MazF from Yersiniaceae is the RNA-cleaving toxin of a bacterial toxin-antitoxin pair. The site considered here consists mostly of strands and loops, and the binder is an antibody Fv.

Target: MIEYVPDAGDVVWLRTANGHQVVLVISAQAYNRRVGRMLCCPVTVDLKGYPFEVPLGGDPASAALADQLTSLDWRPRDAQLRGRAEPPALNAVRKLAHVLIG

Starting binder: VH: EVQLVESGGGLVQPGGSLRLSCAASGFSIRDRYTHWVRQAPGKGLEWVGAIYASRGVTNYADSVKGRFTISADTSKNTAYLQMNSLRAEDTAVYYCARALDSLFYPTLDYWGQGTLVTVSS VL: DIQMTQSPSSLSASVGDRVTITCRASQVVDNDVAWYQQKPGKAPKLLIYAASNLHSGVPSRFSGSGSGTDFTLTISSLQPEDFATYYCQQELLIPLTFGQGTKVEIK

The predicted pose of the binder on its target:
């Protein structure tokens, strides 16, 4: 039985203390598997038009928050694949993160 | 037109095996979850499992883990349910269903007609 | 696992009646609830997703409400074609789970 390992571009459900969150995975699967963590951005349906909102589409319409890059342990959060971002959207998030980090 | 058609149901003895197919048309199964849901005669709906085809990611209900395997062939636009070590309580109509195109809600927006599996001596 | 409890298990109503079916989750599921209609011998059909969003092609007499743990499906004016069993389903957490069903019969 093969364990699910998040890969870049995956949109993933994660368990939290008070419910759940949905995130876009940025880091590569090999890193995520080896380290047990992943770099990711939150996904939201509360769209405000901020420059760092990268549209992901869907129903309801959703966006990744590229300026809220974080590192999370995905195994204890019971990571579950929900879908995938289109390549242009993933690339846009990566570009924005690069700009912010230098 | 979105359509899902299950096939492969029939009569099988306890301990036997059976493979169900879910042929999709009008959309690609590649970047969506395809779900299996069963309904025992006169009973309610029970989720069996799902596959996200392009990633090969599967999930199973505890009642079928280790006995059932879900797979997909994207070139044939078809998902499969391999059922092994069948028991009488697996007797049900088996539906396949498509997940809504949503990143938040795995809602089942289109269902096939179902295929009956009867496990009996 | 999240248990979904529907009420009532069955009901009888007349054409034109307002029908209300409730569903309670064993833990908070936010608005992650769908409703399905199933007629005898047929596959289920999606009515409502995300607690209140009407699926395409579903008549406007169907509506859904609720959040957290308590959810309601309402048929504002029952029609003859609405004889069916209705299921709620939580869609927050795998395994996905359904209510036991509510059978709607016409008097």
């Amino acid at each position: 039985m093969i364990e699910y390992v998040p890969d870049a571009g995956d949109v993933v459900w994660l368990r939290t203390a008070n419910g759940h969150q949905v995130v876009l995975v940025i880091s590569a699967q090999a890193y995520n598997r080896r380290v047990g963590r992943m770099l990711c951005c939150p996904v939201t349906v509360d769209l405000k038009g901020y420059p760092f909102e990268v549209p992901l589409g869907g129903d309801p319409a959703s966006a990744a928050l590229a300026d809220q890059l974080t590192s999370l342990d995905w195994r204890p959060r019971d990571a579950q694949l929900r879908g995938r971002a289109e390549p242009p959207a993933l690339n846009a998030v990566r570009k924005l993160a690069h700009v912010l980090i230098g | 037109e979105v359509q899902l058609v299950e096939s492969g149901g029939g009569l099988v003895q306890p301990g036997g095996s059976l493979r169900l197919s879910c042929a999709a048309s009008g959309f690609s199964i590649r970047d969506r979850y395809t779900h299996w849901v069963r309904q025992a005669p006169g009973k309610g709906l029970e989720w069996v499992g799902a596959i996200y085809a392009s990633r090969g990611v599967t999930n199973y209900a505890d009642s079928v883990k280790g006995r059932f395997t879900i797979s997909a062939d994207t070139s044939k636009n078809t998902a499969y349910l391999q059922m092994n070590s069948l028991r009488a309580e697996d007797t049900a109509v088996y539906y396949c269903a498509r997940a809504l195109d949503s990143l938040f809600y795995p809602t089942l927006d289109y269902w096939g007609q179902g295929t009956l599996v009867t496990v009996s001596s | 696992d999240i248990q979904m409890t529907q009420s009532p298990s069955s009901l009888s109503a007349s054409v034109g009646d307002r029908v209300t079916i409730t569903c309670r989750a064993s833990q908070v599921v936010d608005n992650d609830v769908a409703w399905y209609q199933q007629k005898p011998g047929k596959a289920p059909k999606l009515l409502i997703y995300a607690a209140s969003n009407l699926h395409s092609g579903v008549p406007s007499r169907f509506s859904g409400s609720g959040s957290g743990t308590d959810f309601t499906l309402t048929i504002s004016s029952l029609q003859p074609e609405d004889f069916a069993t209705y299921y709620c389903q939580q869609e927050l957490l795998i395994p996905l789970t359904f209510g036991q069903g509510t059978k709607v019969e016409i008097k």

Numbering runs sequentially along each chain, without an antibody numbering scheme. Binder residues are marked heavy or light, and all others belong to the target. Every structure and binding effect below is computed, not measured.

## Heavy Y52K

Heavy Tyr52, in CDR-H2, lies against Leu81, Gly83 and Arg84. With Y52K, the binder is expected to bind far less tightly than the starting design. No reliable pose emerges, but losing a flat ring and adding positive charge near Arg84 are plausible causes.

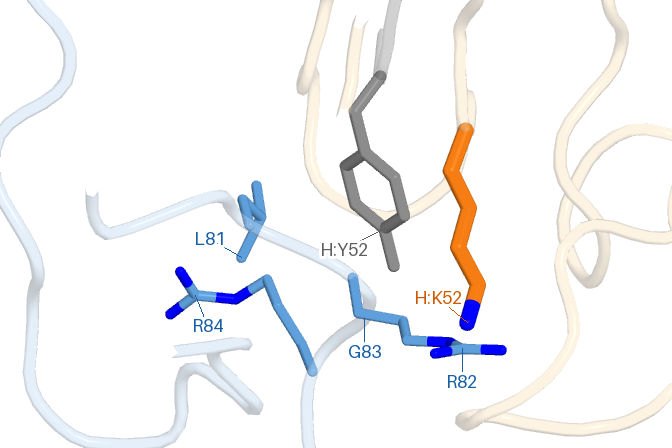
Heavy Y52K beside Leu81, Gly83 and Arg84, with the old side chain gray, the new one orange and target residues blue. Here and below, any dashes link polar atoms that lie close in one sampled model; a bond that most other predictions lack is treated as absent in the text.

## Heavy R55W

Heavy Arg55 forms a salt bridge with Asp10, hydrogen-bonds to the Val5 backbone and touches Leu81 and the like-charged Arg84. With tryptophan here, predicted binding suffers badly. The mutant's placement is uncertain, though tryptophan cannot supply the charge that pairs with Asp10.

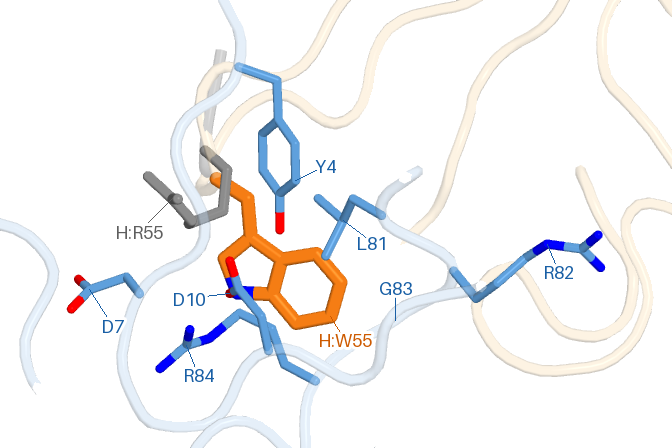
Heavy R55W, overlaid on the earlier pose, near Asp10, Leu81 and Arg84.

## Heavy F104I

Heavy Phe104, in CDR-H3, covers Val22, Val43, Thr44 and Val45, while its backbone bonds to Arg82. Under F104I, computed affinity holds about steady. Isoleucine keeps Val22, Val45 and the backbone bond, although heavy Ser102 loses its bond to Asp59. A smaller hydrophobe apparently suffices, but phenylalanine stays.

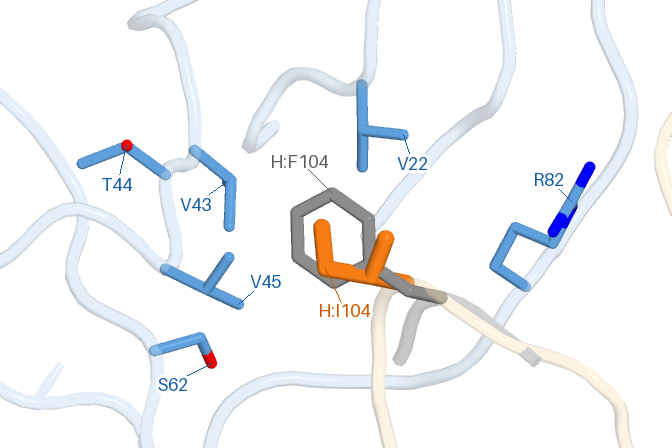
Heavy F104I among Val22, Val43, Thr44 and Val45.

## Heavy V57N

Heavy Val57, in CDR-H2, rests on Tyr4 and Leu81. Judged against the best design so far, V57N greatly diminishes predicted binding. Asparagine touches the same pair, while heavy Phe104 loses its backbone bond to Arg82. A polar amide may suit these hydrophobic neighbors poorly.

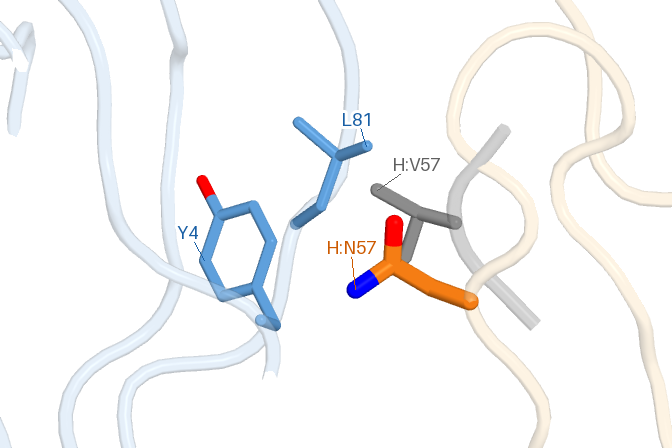
Heavy V57N next to Tyr4 and Leu81.

## Heavy V57F

The same valine on Tyr4 and Leu81 now becomes phenylalanine. Predicted affinity is much worse. Without a dependable pose, contacts cannot explain why, and the starting design remains the best so far.

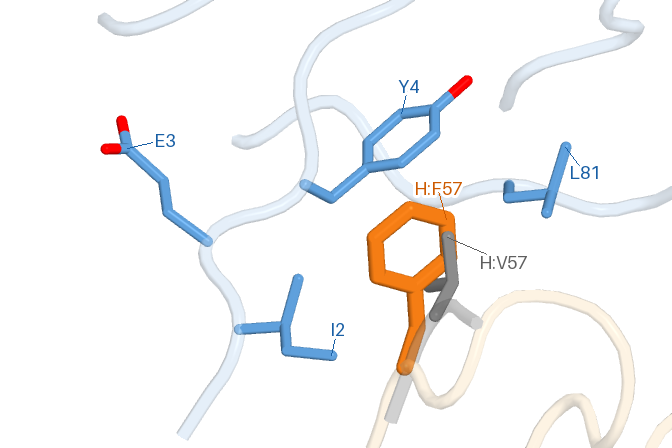
Heavy V57F near Tyr4 and Leu81.

## Heavy L103Y

Heavy Leu103, in CDR-H3, contacts Val11, Leu56 and Gly83. For the L103Y mutant, modelled binding strength grows. Tyrosine retains those contacts, reaches Ser62 and hydrogen-bonds to the backbones of Leu56 and Arg84. It probably helps by combining hydrophobic packing with a hydroxyl that finds partners. The replacement is kept.

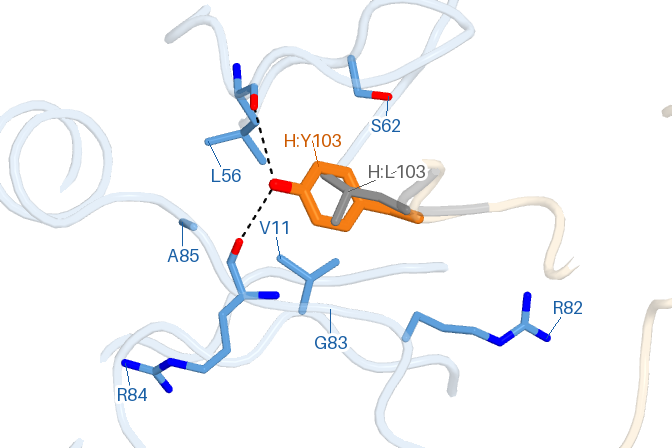
Heavy L103Y among Val11, Leu56, Ser62, Gly83 and Arg84.

## Light I94F

Light Ile94, in CDR-L3, only grazes Gln80. With I94F, the binder is expected to bind more tightly, and the replacement carries forward. Phenylalanine also just brushes Gln80 here, so contacts leave the gain unexplained.

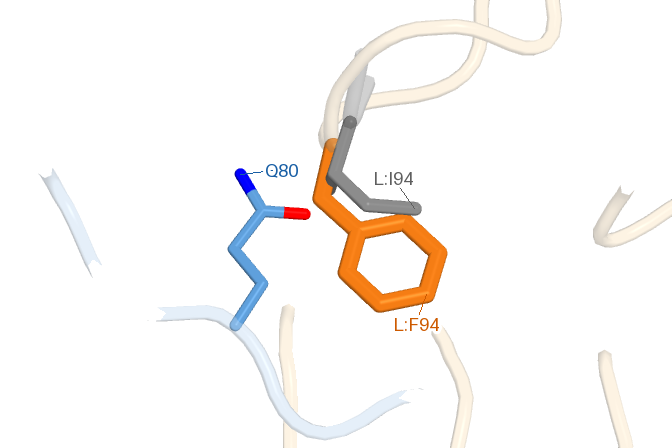
Light I94F beside Gln80.

## Heavy S54E

Heavy Ser54, in CDR-H2, hardly reaches Arg84. With glutamate there, predicted binding improves. The longer, acidic side chain lies along Arg84 and forms a salt bridge, which likely outweighs a new like-charge approach between heavy Asp31 and Glu86. Glutamate stays.

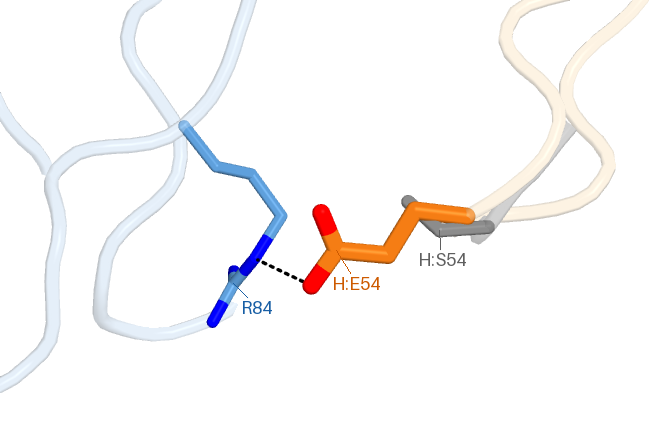
Heavy S54E beside Arg84.

## Heavy Y103A + light D30S + light Y49T + light F94Y

Heavy Tyr103 spans Val11, Leu56, Ser62, Gly83 and Arg84. Light Asp30 hydrogen-bonds to His20, light Tyr49 to Asp59, and light Phe94, through its backbone, now bonds to Gln80. Under these replacements, computed affinity goes down steeply.

Alanine keeps only Val11, serine and threonine make no lasting contact, and light Tyr94 touches Gln80 without the bond. Heavy Ser102 and heavy Phe104 also lose hydrogen bonds. The losses are widespread, and no single replacement can be blamed.

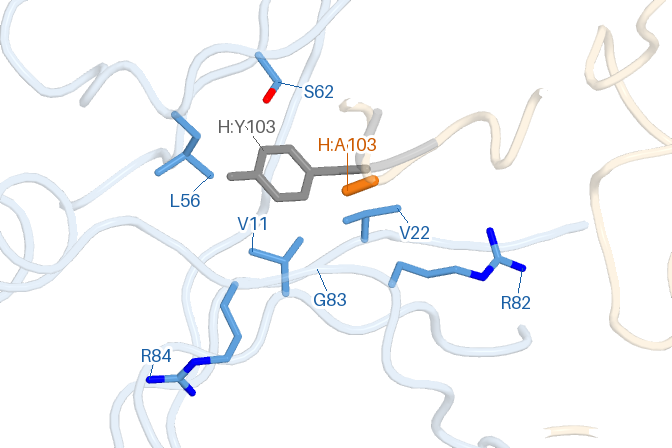
Heavy Y103A among Val11, Leu56, Ser62, Gly83 and Arg84.

## Light D32Y

Light Asp32, in CDR-L1, makes only glancing contact with His20. Against the best design so far, D32Y improves predicted binding and is retained. Tyrosine both packs against His20 and hydrogen-bonds to it, probably thanks to its longer reach. Heavy Pro106 gains contact with Arg82, while light Asp30 loses its His20 bond and heavy Tyr103 leaves Ser62.

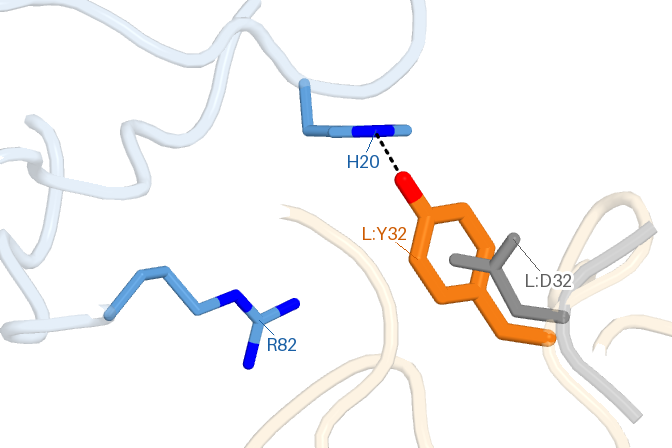
Light D32Y near His20 and Arg82.

## Heavy Y33M + L100N + D101Y + Y105N

Heavy Tyr33, in CDR-H1, lies on Leu81 and Arg82 and bonds to the Leu81 backbone. Heavy Leu100 skims Asp59, heavy Asp101 pairs with it backbone to backbone, and heavy Tyr105 covers Pro60. This mutant's predicted affinity is far worse.

Heavy Met33 and heavy Asn105 make no steady contact, heavy Asn100 still skims Asp59, and light Tyr49 loses Asp59. Heavy Tyr101 keeps the backbone bond and adds Gly58. Removing two contacting rings may be costly, though neither change is isolated.

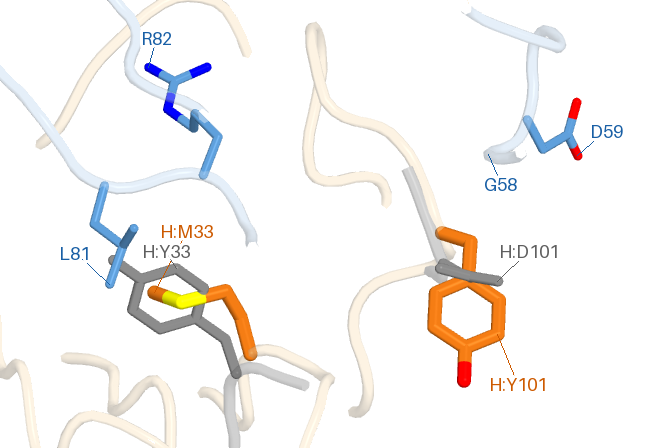
Heavy D101Y + Y33M near Gly58, Asp59, Leu81 and Arg82.

## Heavy Y33F + heavy V57Y + heavy P106L + light L93R

Heavy Tyr33 contacts Leu81 and Arg82, heavy Val57 meets Tyr4 and Leu81, heavy Pro106 touches Arg82, and light Leu93 rests on Trp13. For this mutant, modelled binding strength grows, and all four replacements carry forward.

Each new residue keeps its predecessor's packing partners, and heavy Leu100 settles onto Asp59. Yet heavy Phe33 gives up the Leu81 hydrogen bond, and light Arg93 approaches the like-charged Arg15, so the gain has no clear source. Heavy position 57 evidently can hold a ring in this setting, despite the V57F result.

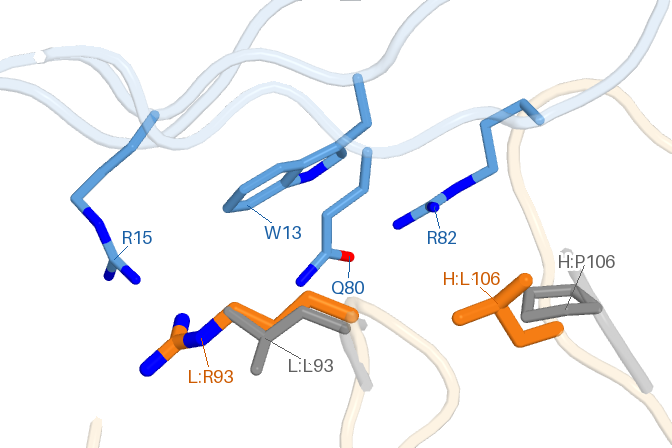
Light L93R + heavy P106L near Trp13, Arg15 and Arg82.

## Heavy S102G

Heavy Ser102, in CDR-H3, hydrogen-bonds to the Asp59 backbone. With S102G, the binder is expected to bind about as tightly. Glycine only brushes Gly58, Asp59 and Arg82, while heavy Tyr103 gains contact with Arg82. The bond seems dispensable, but with nothing gained, serine stays.

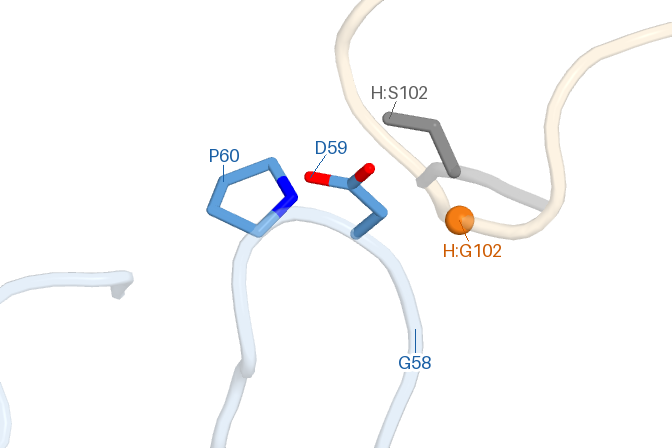
Heavy S102G beside Gly58, Asp59 and Pro60.

## Heavy F33L + heavy Y52L + heavy S102K + light Y32G

Heavy Phe33 and heavy Tyr52 together cover Leu81 through Arg84, heavy Ser102 bonds to Asp59, and light Tyr32 holds His20. With these replacements, predicted binding suffers severely.

Heavy Leu33 loses Leu81, heavy Leu52 loses Arg84, light Gly32 loses His20, and heavy Asp101 loses its Asp59 bond. Heavy Lys102 gains a salt bridge with Glu86 and a backbone bond to Gly83. These and other new contacts apparently cannot offset removing three rings, though individual effects are unknown.

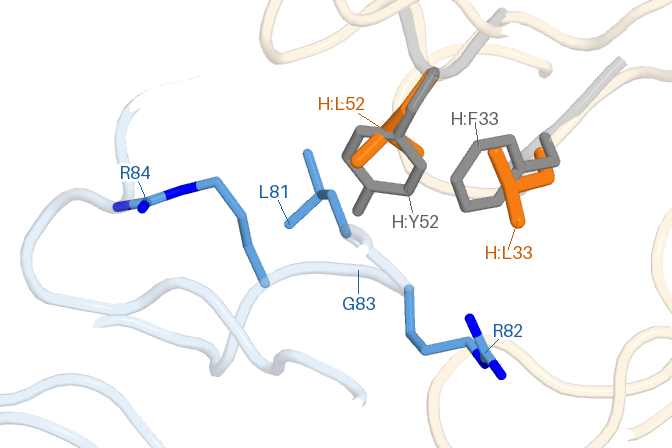
Heavy Y52L + F33L beside Leu81, Arg82, Gly83 and Arg84.

## Heavy L106I

Heavy Leu106, in CDR-H3, leans on Arg82. Under L106I, computed affinity is essentially unchanged. Isoleucine makes the same contact, suggesting that branching matters little here. Leucine stays.

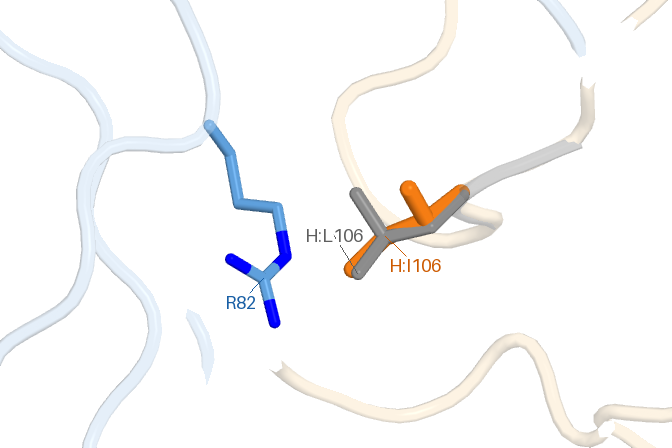
Heavy L106I beside Arg82.

## What the predictions favor

The best design overall carries heavy Y33F + S54E + V57Y + L103Y + P106L and light D32Y + L93R + I94F. It is predicted to bind far better than the start, with a confidently modelled interface.

Final binder: VH: EVQLVESGGGLVQPGGSLRLSCAASGFSIRDRFTHWVRQAPGKGLEWVGAIYAERGYTNYADSVKGRFTISADTSKNTAYLQMNSLRAEDTAVYYCARALDSYFYLTLDYWGQGTLVTVSS VL: DIQMTQSPSSLSASVGDRVTITCRASQVVDNYVAWYQQKPGKAPKLLIYAASNLHSGVPSRFSGSGSGTDFTLTISSLQPEDFATYYCQQELRFPLTFGQGTKVEIK

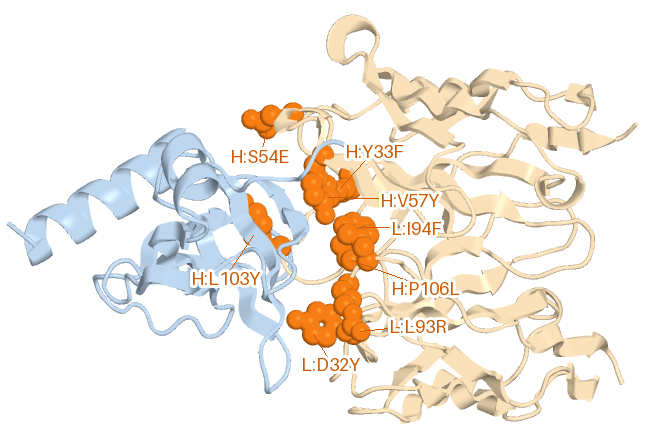
The final complex, with the target pale blue, the binder pale orange and side chains changed from the start as orange spheres.

The predictions favor aromatic cover over the target's Leu81 to Arg84 stretch, from heavy Tyr52 and probably a ring at heavy 33. They favor complementary charges, with heavy Arg55 facing Asp10 and heavy Glu54 facing Arg84. Tyrosine suits heavy 103 and light 32, where it packs and hydrogen-bonds, to the Leu56 and Arg84 backbones and to His20 respectively. Phenylalanine is preferred to isoleucine at light 94, for unclear reasons.

There is more freedom at heavy 104 and 106, which accept isoleucine, and at heavy 102, which accepts glycine. The predictions argue against lysine at heavy 52, tryptophan at heavy 55, asparagine or phenylalanine as lone changes at heavy 57, and stripping several contacting rings at once.